A nanobody against cold-shock protein, one design at a time

A proline on the surface of cold-shock protein distinguishes this binding site, where the nanobody's framework and its CDR2 and CDR3 loops converge. Nearby lie a tyrosine and a patch of exposed phenylalanines. All structures and binding outcomes here are computed, and none is measured.

Target sequence: MASTKGTIKRLVTAKGFGFIAAEDGSEYFFHQSACTSTPFDELREGQAVTFDKGQGPKGPRGENVRPA

Starting nanobody, numbered sequentially along the chain: QVQLQESGGGLVQPGGSLRLSCAASGFTFSDYAMNWVRQAPGEGREWVSSITSSGGTTYYADSVKGRFTIARDNVKNTLYLLMDSLKSDDTAVYYCARAEGNFLGELFLYDSWGQGTQVTVSS

This is the structural model for those sequences.
């Protein structure tokens, strides 16, 4: 899967998900389960990250979200 | 105010093709990712396909991959779904939808919906 650079735009910490702004302006949903190498609780809004563009059964999402 | 209006549904035989359109107004269409969702009788809503605001990346549910093509025309403010090799399981009302905030994501993010267009695949 191709890696994509982005920035954490928003974290909804109480519900365990967030959004990444990709370089093309699209904003990707990701669930805390996508944070396989870095705990979700360690992520901060404005942080540079790398992720894979993926999808779940209900639509697109970011996968393998990690610090850049 | 956001308005989405689907058209192009109808009755078609298995193996047939249809092209759905969604006319968008009341917002800057080219700034938003767009989505198709369908709902078969007696079932919940099922995500079908998504396209980024520029049209550069497309996503498809496994059930339609290889048969359906999502496209957009940012000059005409129109979203399309080209459906080929239609099967009876594709029978549903098809909705065009937009997420608040230009999000690319799952169904719960979608806050603006069209009225739907009926697609019926029957011999």
């Amino acid at each position: 899967m191709a890696s994509t650079k982005g920035t954490i735009k928003r974290l909804v910490t109480a519900k365990g998900f967030g959004f990444i702004a990709a370089e093309d302006g699209s904003e990707y949903f990701f669930h805390q389960s996508a944070c396989t190498s870095t705990p979700f609780d360690e992520l901060r809004e404005g942080q540079a990250v790398t992720f894979d563009k993926g999808q779940g059964p209900k639509g697109p999402r970011g996968e393998n979200v990690r610090p850049a | 105010q956001v308005q989405l209006q689907e058209s192009g549904g109808g009755l078609v035989q298995p193996g047939g093709s249809l092209r759905l359109s969604c006319a968008a107004s009341g917002f800057t269409f080219s700034d938003y990712a767009m989505n198709w969702v369908r709902q078969a009788p007696g079932e919940g809503r099922e995500w079908v396909s998504s396209i980024t605001s520029s049209g550069g990346t497309t996503y498809y549910a496994d059930s339609v991959k290889g048969r359906f093509t999502i496209a957009r025309d940012n000059v005409k403010n129109t979203l399309y779904l080209l459906m080929d090799s239609l099967k009876s399981d594709d029978t549903a009302v098809y909705y065009c939808a937009r997420a608040e905030g230009n999000f690319l994501g799952e169904l719960f993010l979608y806050d603006s919906w069209g009225q739907g267009t009926q697609v019926t695949v029957s011999s």

At the start, binder residues Trp47, Ser50, Tyr59 and Leu104 surround the target's Pro60. The backbone of CDR3 hydrogen-bonds to target Glu27, Phe29 and Lys58, while the loop's Phe103, Phe108 and Leu109 cover the patch formed by target Phe17, Phe19 and Phe29.

1. G105N, in CDR3, ranks far lower than the starting design. The glycine only grazes target Phe29, Lys58, Gly59 and Pro60, and with asparagine the complex cannot be modelled reliably. There may be no room for a side chain, or the loop may need backbone angles that favor glycine.

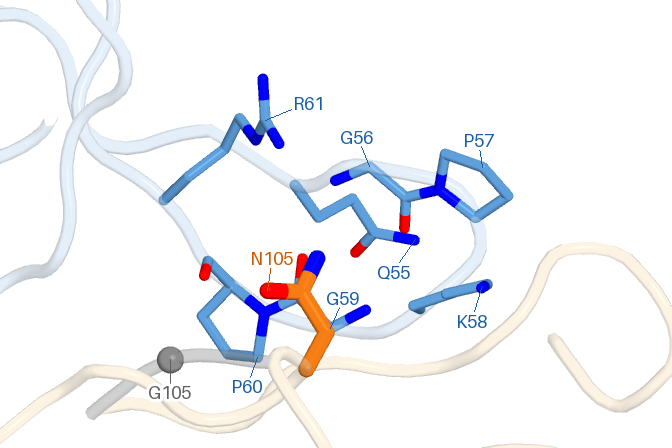
G105N is overlaid on the earlier pose beside target Gln55 through Arg61, with the old residue gray, the new one orange and the target blue. In every panel, a dashed line is a polar contact in that particular model; the discussion ignores those that don't recur across predictions.

2. Y59R, L104F and F108V together come out far behind in the prediction. Originally, binder Tyr59 and Leu104 rest against target Tyr28 and Pro60, and binder Phe108 against target Phe17 and Phe29. The variant has no dependable pose, and no single mutation can be blamed.

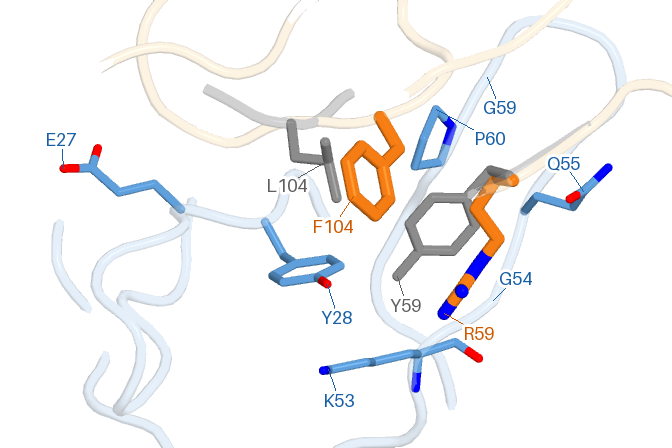
Y59R and L104F are superposed on the earlier pose near target Glu27, Tyr28 and Pro60.

3. With Y59H, in CDR2, predicted affinity is far lower. The tyrosine hydrogen-bonds to target Tyr28 and lies against Tyr28, Gly54 and Pro60. Histidine's placement is uncertain, but its smaller, more polar ring probably covers this surface less well.

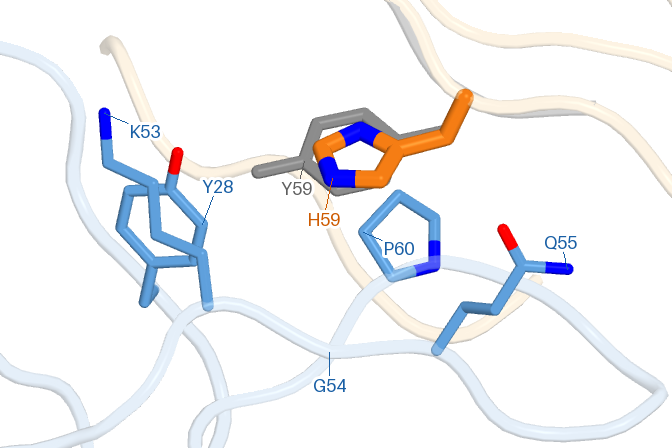
Y59H is laid over the earlier pose beside target Tyr28, Gly54 and Pro60.

4. L104A, in CDR3, ranks far lower. The leucine pairs its backbone with target Glu27 and Phe29 and sets its side chain against Tyr28 and Pro60. Alanine could form the same backbone bonds, yet no reliable complex emerges, suggesting that side-chain packing holds the pairing in place.

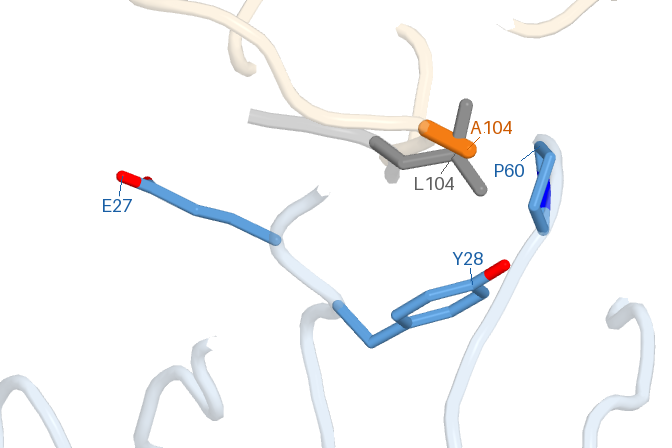
L104A is shown with target Glu27, Tyr28 and Pro60.

5. Predicted affinity is far lower for S50L. This small CDR2 serine sits directly against target Pro60. The leucine variant cannot be placed with confidence, plausibly because the larger side chain crowds the proline.

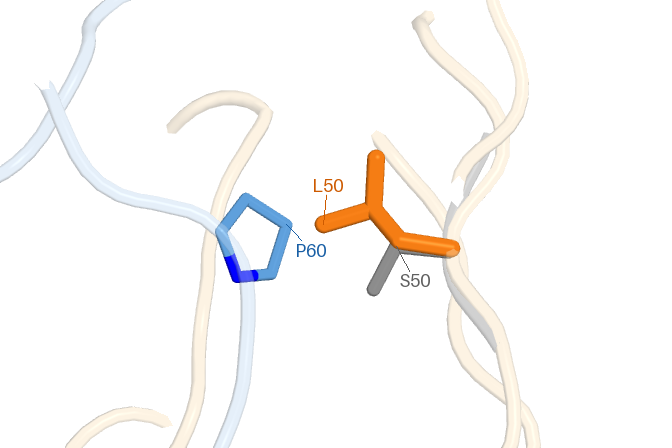
S50L is overlaid on the earlier pose next to target Pro60.

6. The combination of Y59F, G101A and L104D ranks far lower, with no trustworthy pose. It removes the hydroxyl that can bond to target Tyr28, enlarges a CDR3 glycine that skims target Glu27, and puts a charge where leucine meets target Tyr28 and Pro60. Burying aspartate is probably costly, but the effects cannot be separated.

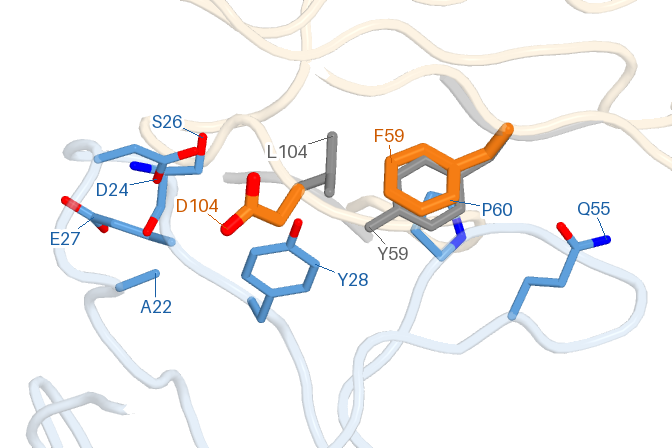
L104D and Y59F are mapped onto the earlier pose near target Glu27, Tyr28 and Pro60.

7. Y59T falls far behind the starting design in the prediction. Its binding mode is unresolved, but threonine is likely too short to span target Tyr28, Gly54 and Pro60 as the tyrosine does.

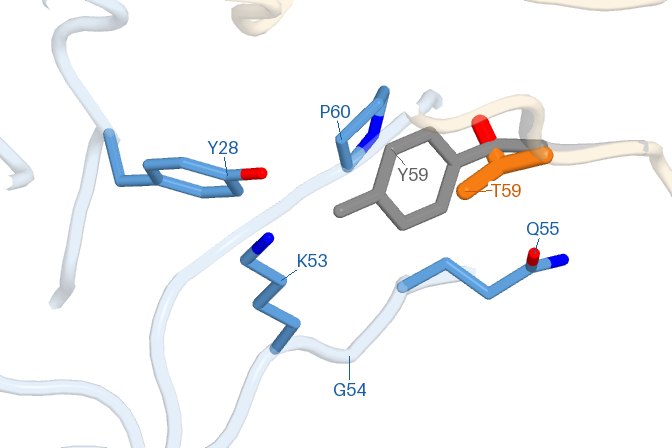
Y59T is superposed on the earlier pose with target Tyr28, Gly54 and Pro60.

8. L109F, in CDR3, ranks lower. The leucine nestles against target Phe19 and Phe29, whereas the variant has no well-defined pose. An aromatic patch need not prefer an aromatic partner, and a rigid ring may fit less easily here.

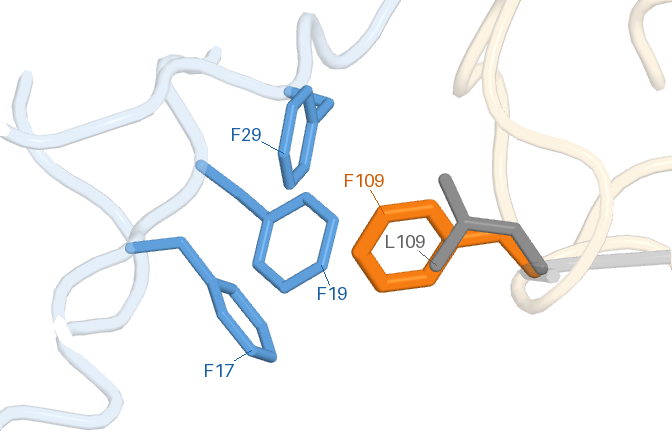
L109F is laid over the earlier pose beside target Phe17, Phe19 and Phe29.

9. For L104W, predicted affinity is far lower. The model finds no convincing arrangement once tryptophan replaces the leucine against target Tyr28 and Pro60. Taken with the alanine result, this suggests a space suited to a medium-sized hydrophobic residue.

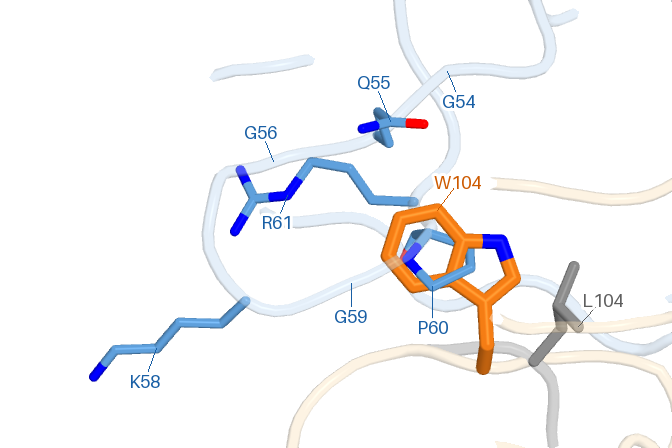
L104W is overlaid on the earlier pose near target Gln55, Lys58, Pro60 and Arg61.

10. F103V, in CDR3, ranks far higher and becomes the best design so far. Valine touches the same target residues as phenylalanine, Phe19 and Glu27. Elsewhere, binder Asn102 gains contact with target Ser26, and binder Tyr59 loses its hydrogen bond to target Tyr28. A compact, beta-branched residue favors an extended backbone, which may help CDR3 lie along the target strand.

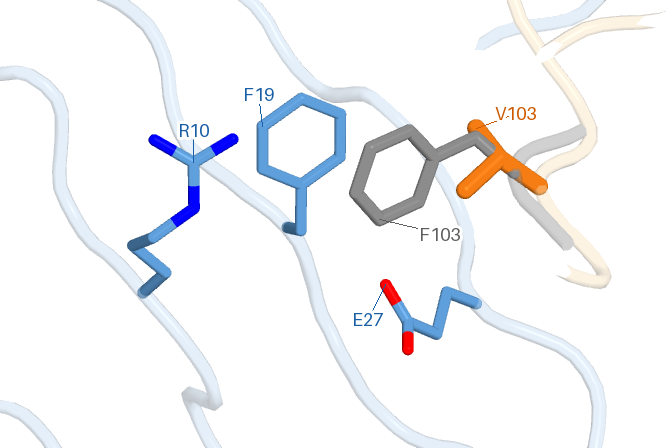
F103V is shown with target Arg10, Phe19 and Glu27.

11. Adding F108E to the Val103 design lowers predicted affinity. The glutamate forms a salt bridge with target Lys58, and the bond from binder Tyr59 to target Tyr28 returns, but the ring's packing against target Phe17 and Phe29 disappears. The charge pair apparently does not repay the lost hydrophobic contact.

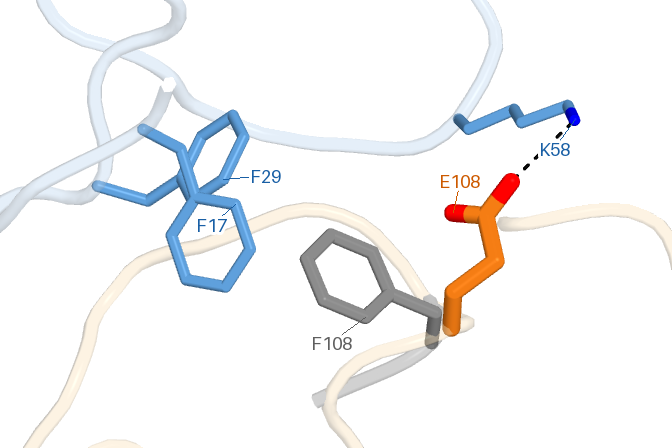
F108E appears beside target Phe17, Phe29 and Lys58.

12. S50T comes out far behind in the prediction. Threonine adds just a methyl group to the serine touching target Pro60, yet the pose becomes uncertain. As with leucine at this position, crowding is a reasonable inference.

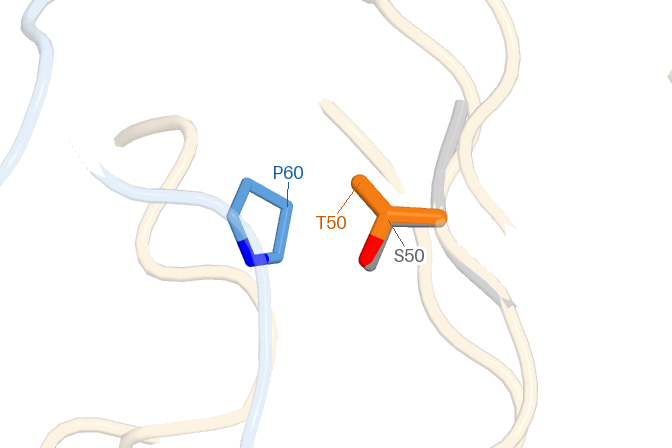
S50T is superposed on the earlier pose beside target Pro60.

13. E106Q, in CDR3, ranks far lower. Glutamine gives up the salt bridge to target Arg61, keeps contact with Phe29, and hydrogen-bonds to the target backbone at Lys58, Gly59 and Pro60. Binder Tyr59 regains its contacts with target Tyr28, but binder Leu104 loses its backbone bond to target Phe29, and binder Asn102 leaves target Ser26. Disturbed strand pairing may therefore contribute, apart from any effect of charge.

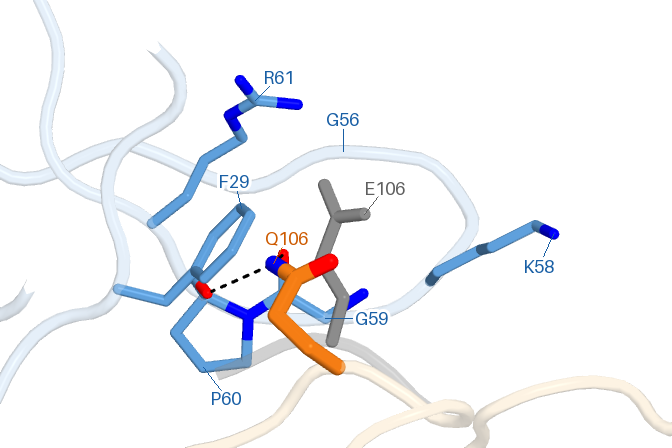
E106Q is shown with target Phe29, Lys58, Gly59, Pro60 and Arg61.

14. With N102D, predicted affinity is higher, and this becomes the best design so far. The CDR3 asparagine bonds to the backbone of target Gly25 and Glu27 and touches Ser26, whereas aspartate merely brushes Glu27. Binder Tyr59 recovers its hydrogen bond and packing with target Tyr28, but the contacts do not clearly explain the gain.

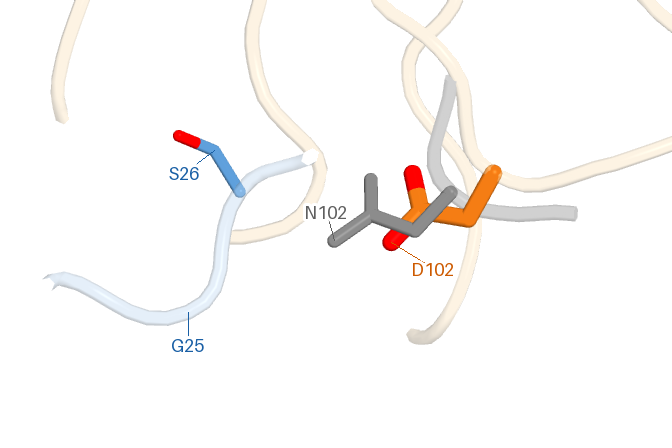
N102D appears next to target Gly25 and Ser26.

15. Y59A, made on the design carrying Val103 and Asp102, ranks lower. Tyrosine engages target Tyr28 and Pro60, while alanine scarcely reaches Gln55 and Pro60. Binder Ser50 also loses touch with the proline. A new salt bridge from binder Glu100 to target Arg10 and packing of binder Leu107 against target Lys58 seem not to compensate.

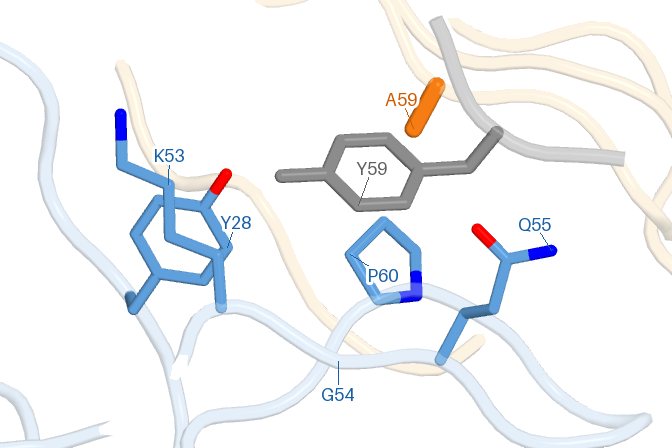
Y59A is shown with target Tyr28, Gln55 and Pro60.

16. T52N, D102N and E106P together come out ahead in the prediction, and all are carried forward. In CDR2, Asn52 hydrogen-bonds to target Ser26, where threonine had no lasting contact. The restored Asn102 again engages target Gly25, Ser26 and Glu27. Pro106 rests against target Phe29 and Lys58 and may stiffen the loop. No mutation can take sole credit, but this design does without both the salt bridge to target Arg61 and binder Tyr59's hydrogen bond to target Tyr28.

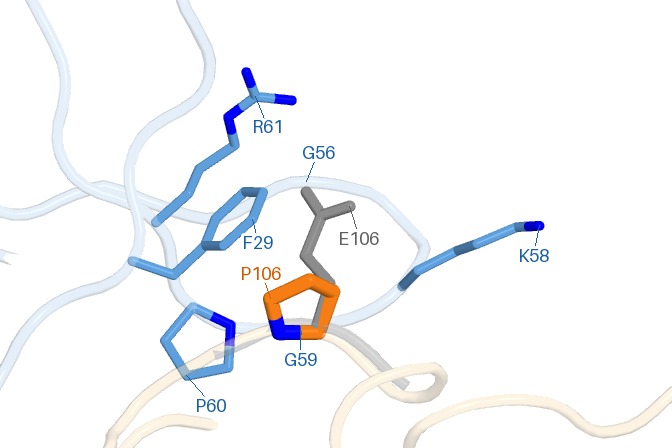
E106P is shown with target Phe29, Lys58, Pro60 and Arg61.

17. N52S, V103Y and L109T jointly give far lower predicted affinity. Binder Ser52 drops the bond to target Ser26, while Tyr103 and Thr109 keep their predecessors' partners. Binder Asn102 loses its packing against target Ser26 and its backbone bond to Glu27, although binder Tyr59 gains contacts with target Tyr28 and Gln55. A ring at position 103 may again hinder strand pairing, but that change is not isolated.

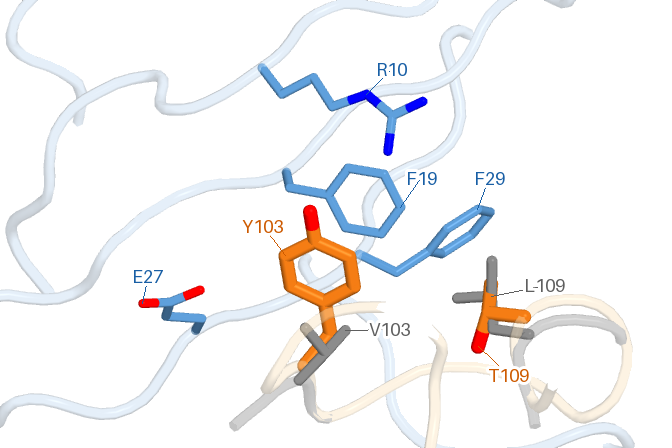
V103Y and L109T appear with target Arg10, Phe19, Glu27 and Phe29.

18. L107P, in CDR3, ranks about level with the best design so far and is not kept. Leucine makes a backbone hydrogen bond with target Lys58, whereas proline, which has no amide hydrogen, leans against that residue instead. Packing or rigidity may offset the missing bond.

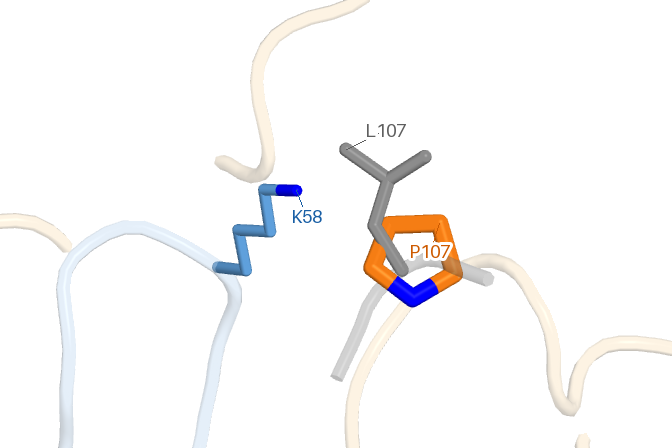
L107P is shown beside target Lys58.

The best design overall is design 16, which differs from the start by T52N, F103V and E106P. It ranks far higher than the start, and its interface is predicted with confidence.

Final sequence: QVQLQESGGGLVQPGGSLRLSCAASGFTFSDYAMNWVRQAPGEGREWVSSINSSGGTTYYADSVKGRFTIARDNVKNTLYLLMDSLKSDDTAVYYCARAEGNVLGPLFLYDSWGQGTQVTVSS

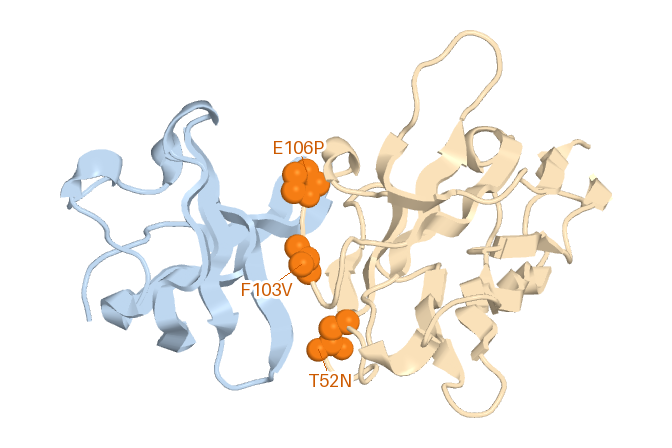
The whole final complex shows the target in pale blue and the binder in pale orange, with side chains that differ from the start as orange spheres.

The predictions favor a close fit around target Pro60, built from binder Trp47, a small serine at 50, tyrosine at 59 and a medium-sized leucine at 104. They also favor CDR3 pairing its backbone with target Glu27 and Phe29, with compact valine at 103 and glycine at 105, while hydrophobic Phe108 and Leu109 cover the target's phenylalanines. Binder Asn52 and Pro106 are favored in combination. Position 102 accepts asparagine or aspartate, depending on context, and 107 accepts leucine or proline.

The predictions disfavor added bulk at binder positions 50 and 105, smaller residues at 59, a much smaller or larger residue at 104, aromatic rings at 103 or 109, glutamine at 106, and glutamate in place of the ring at 108.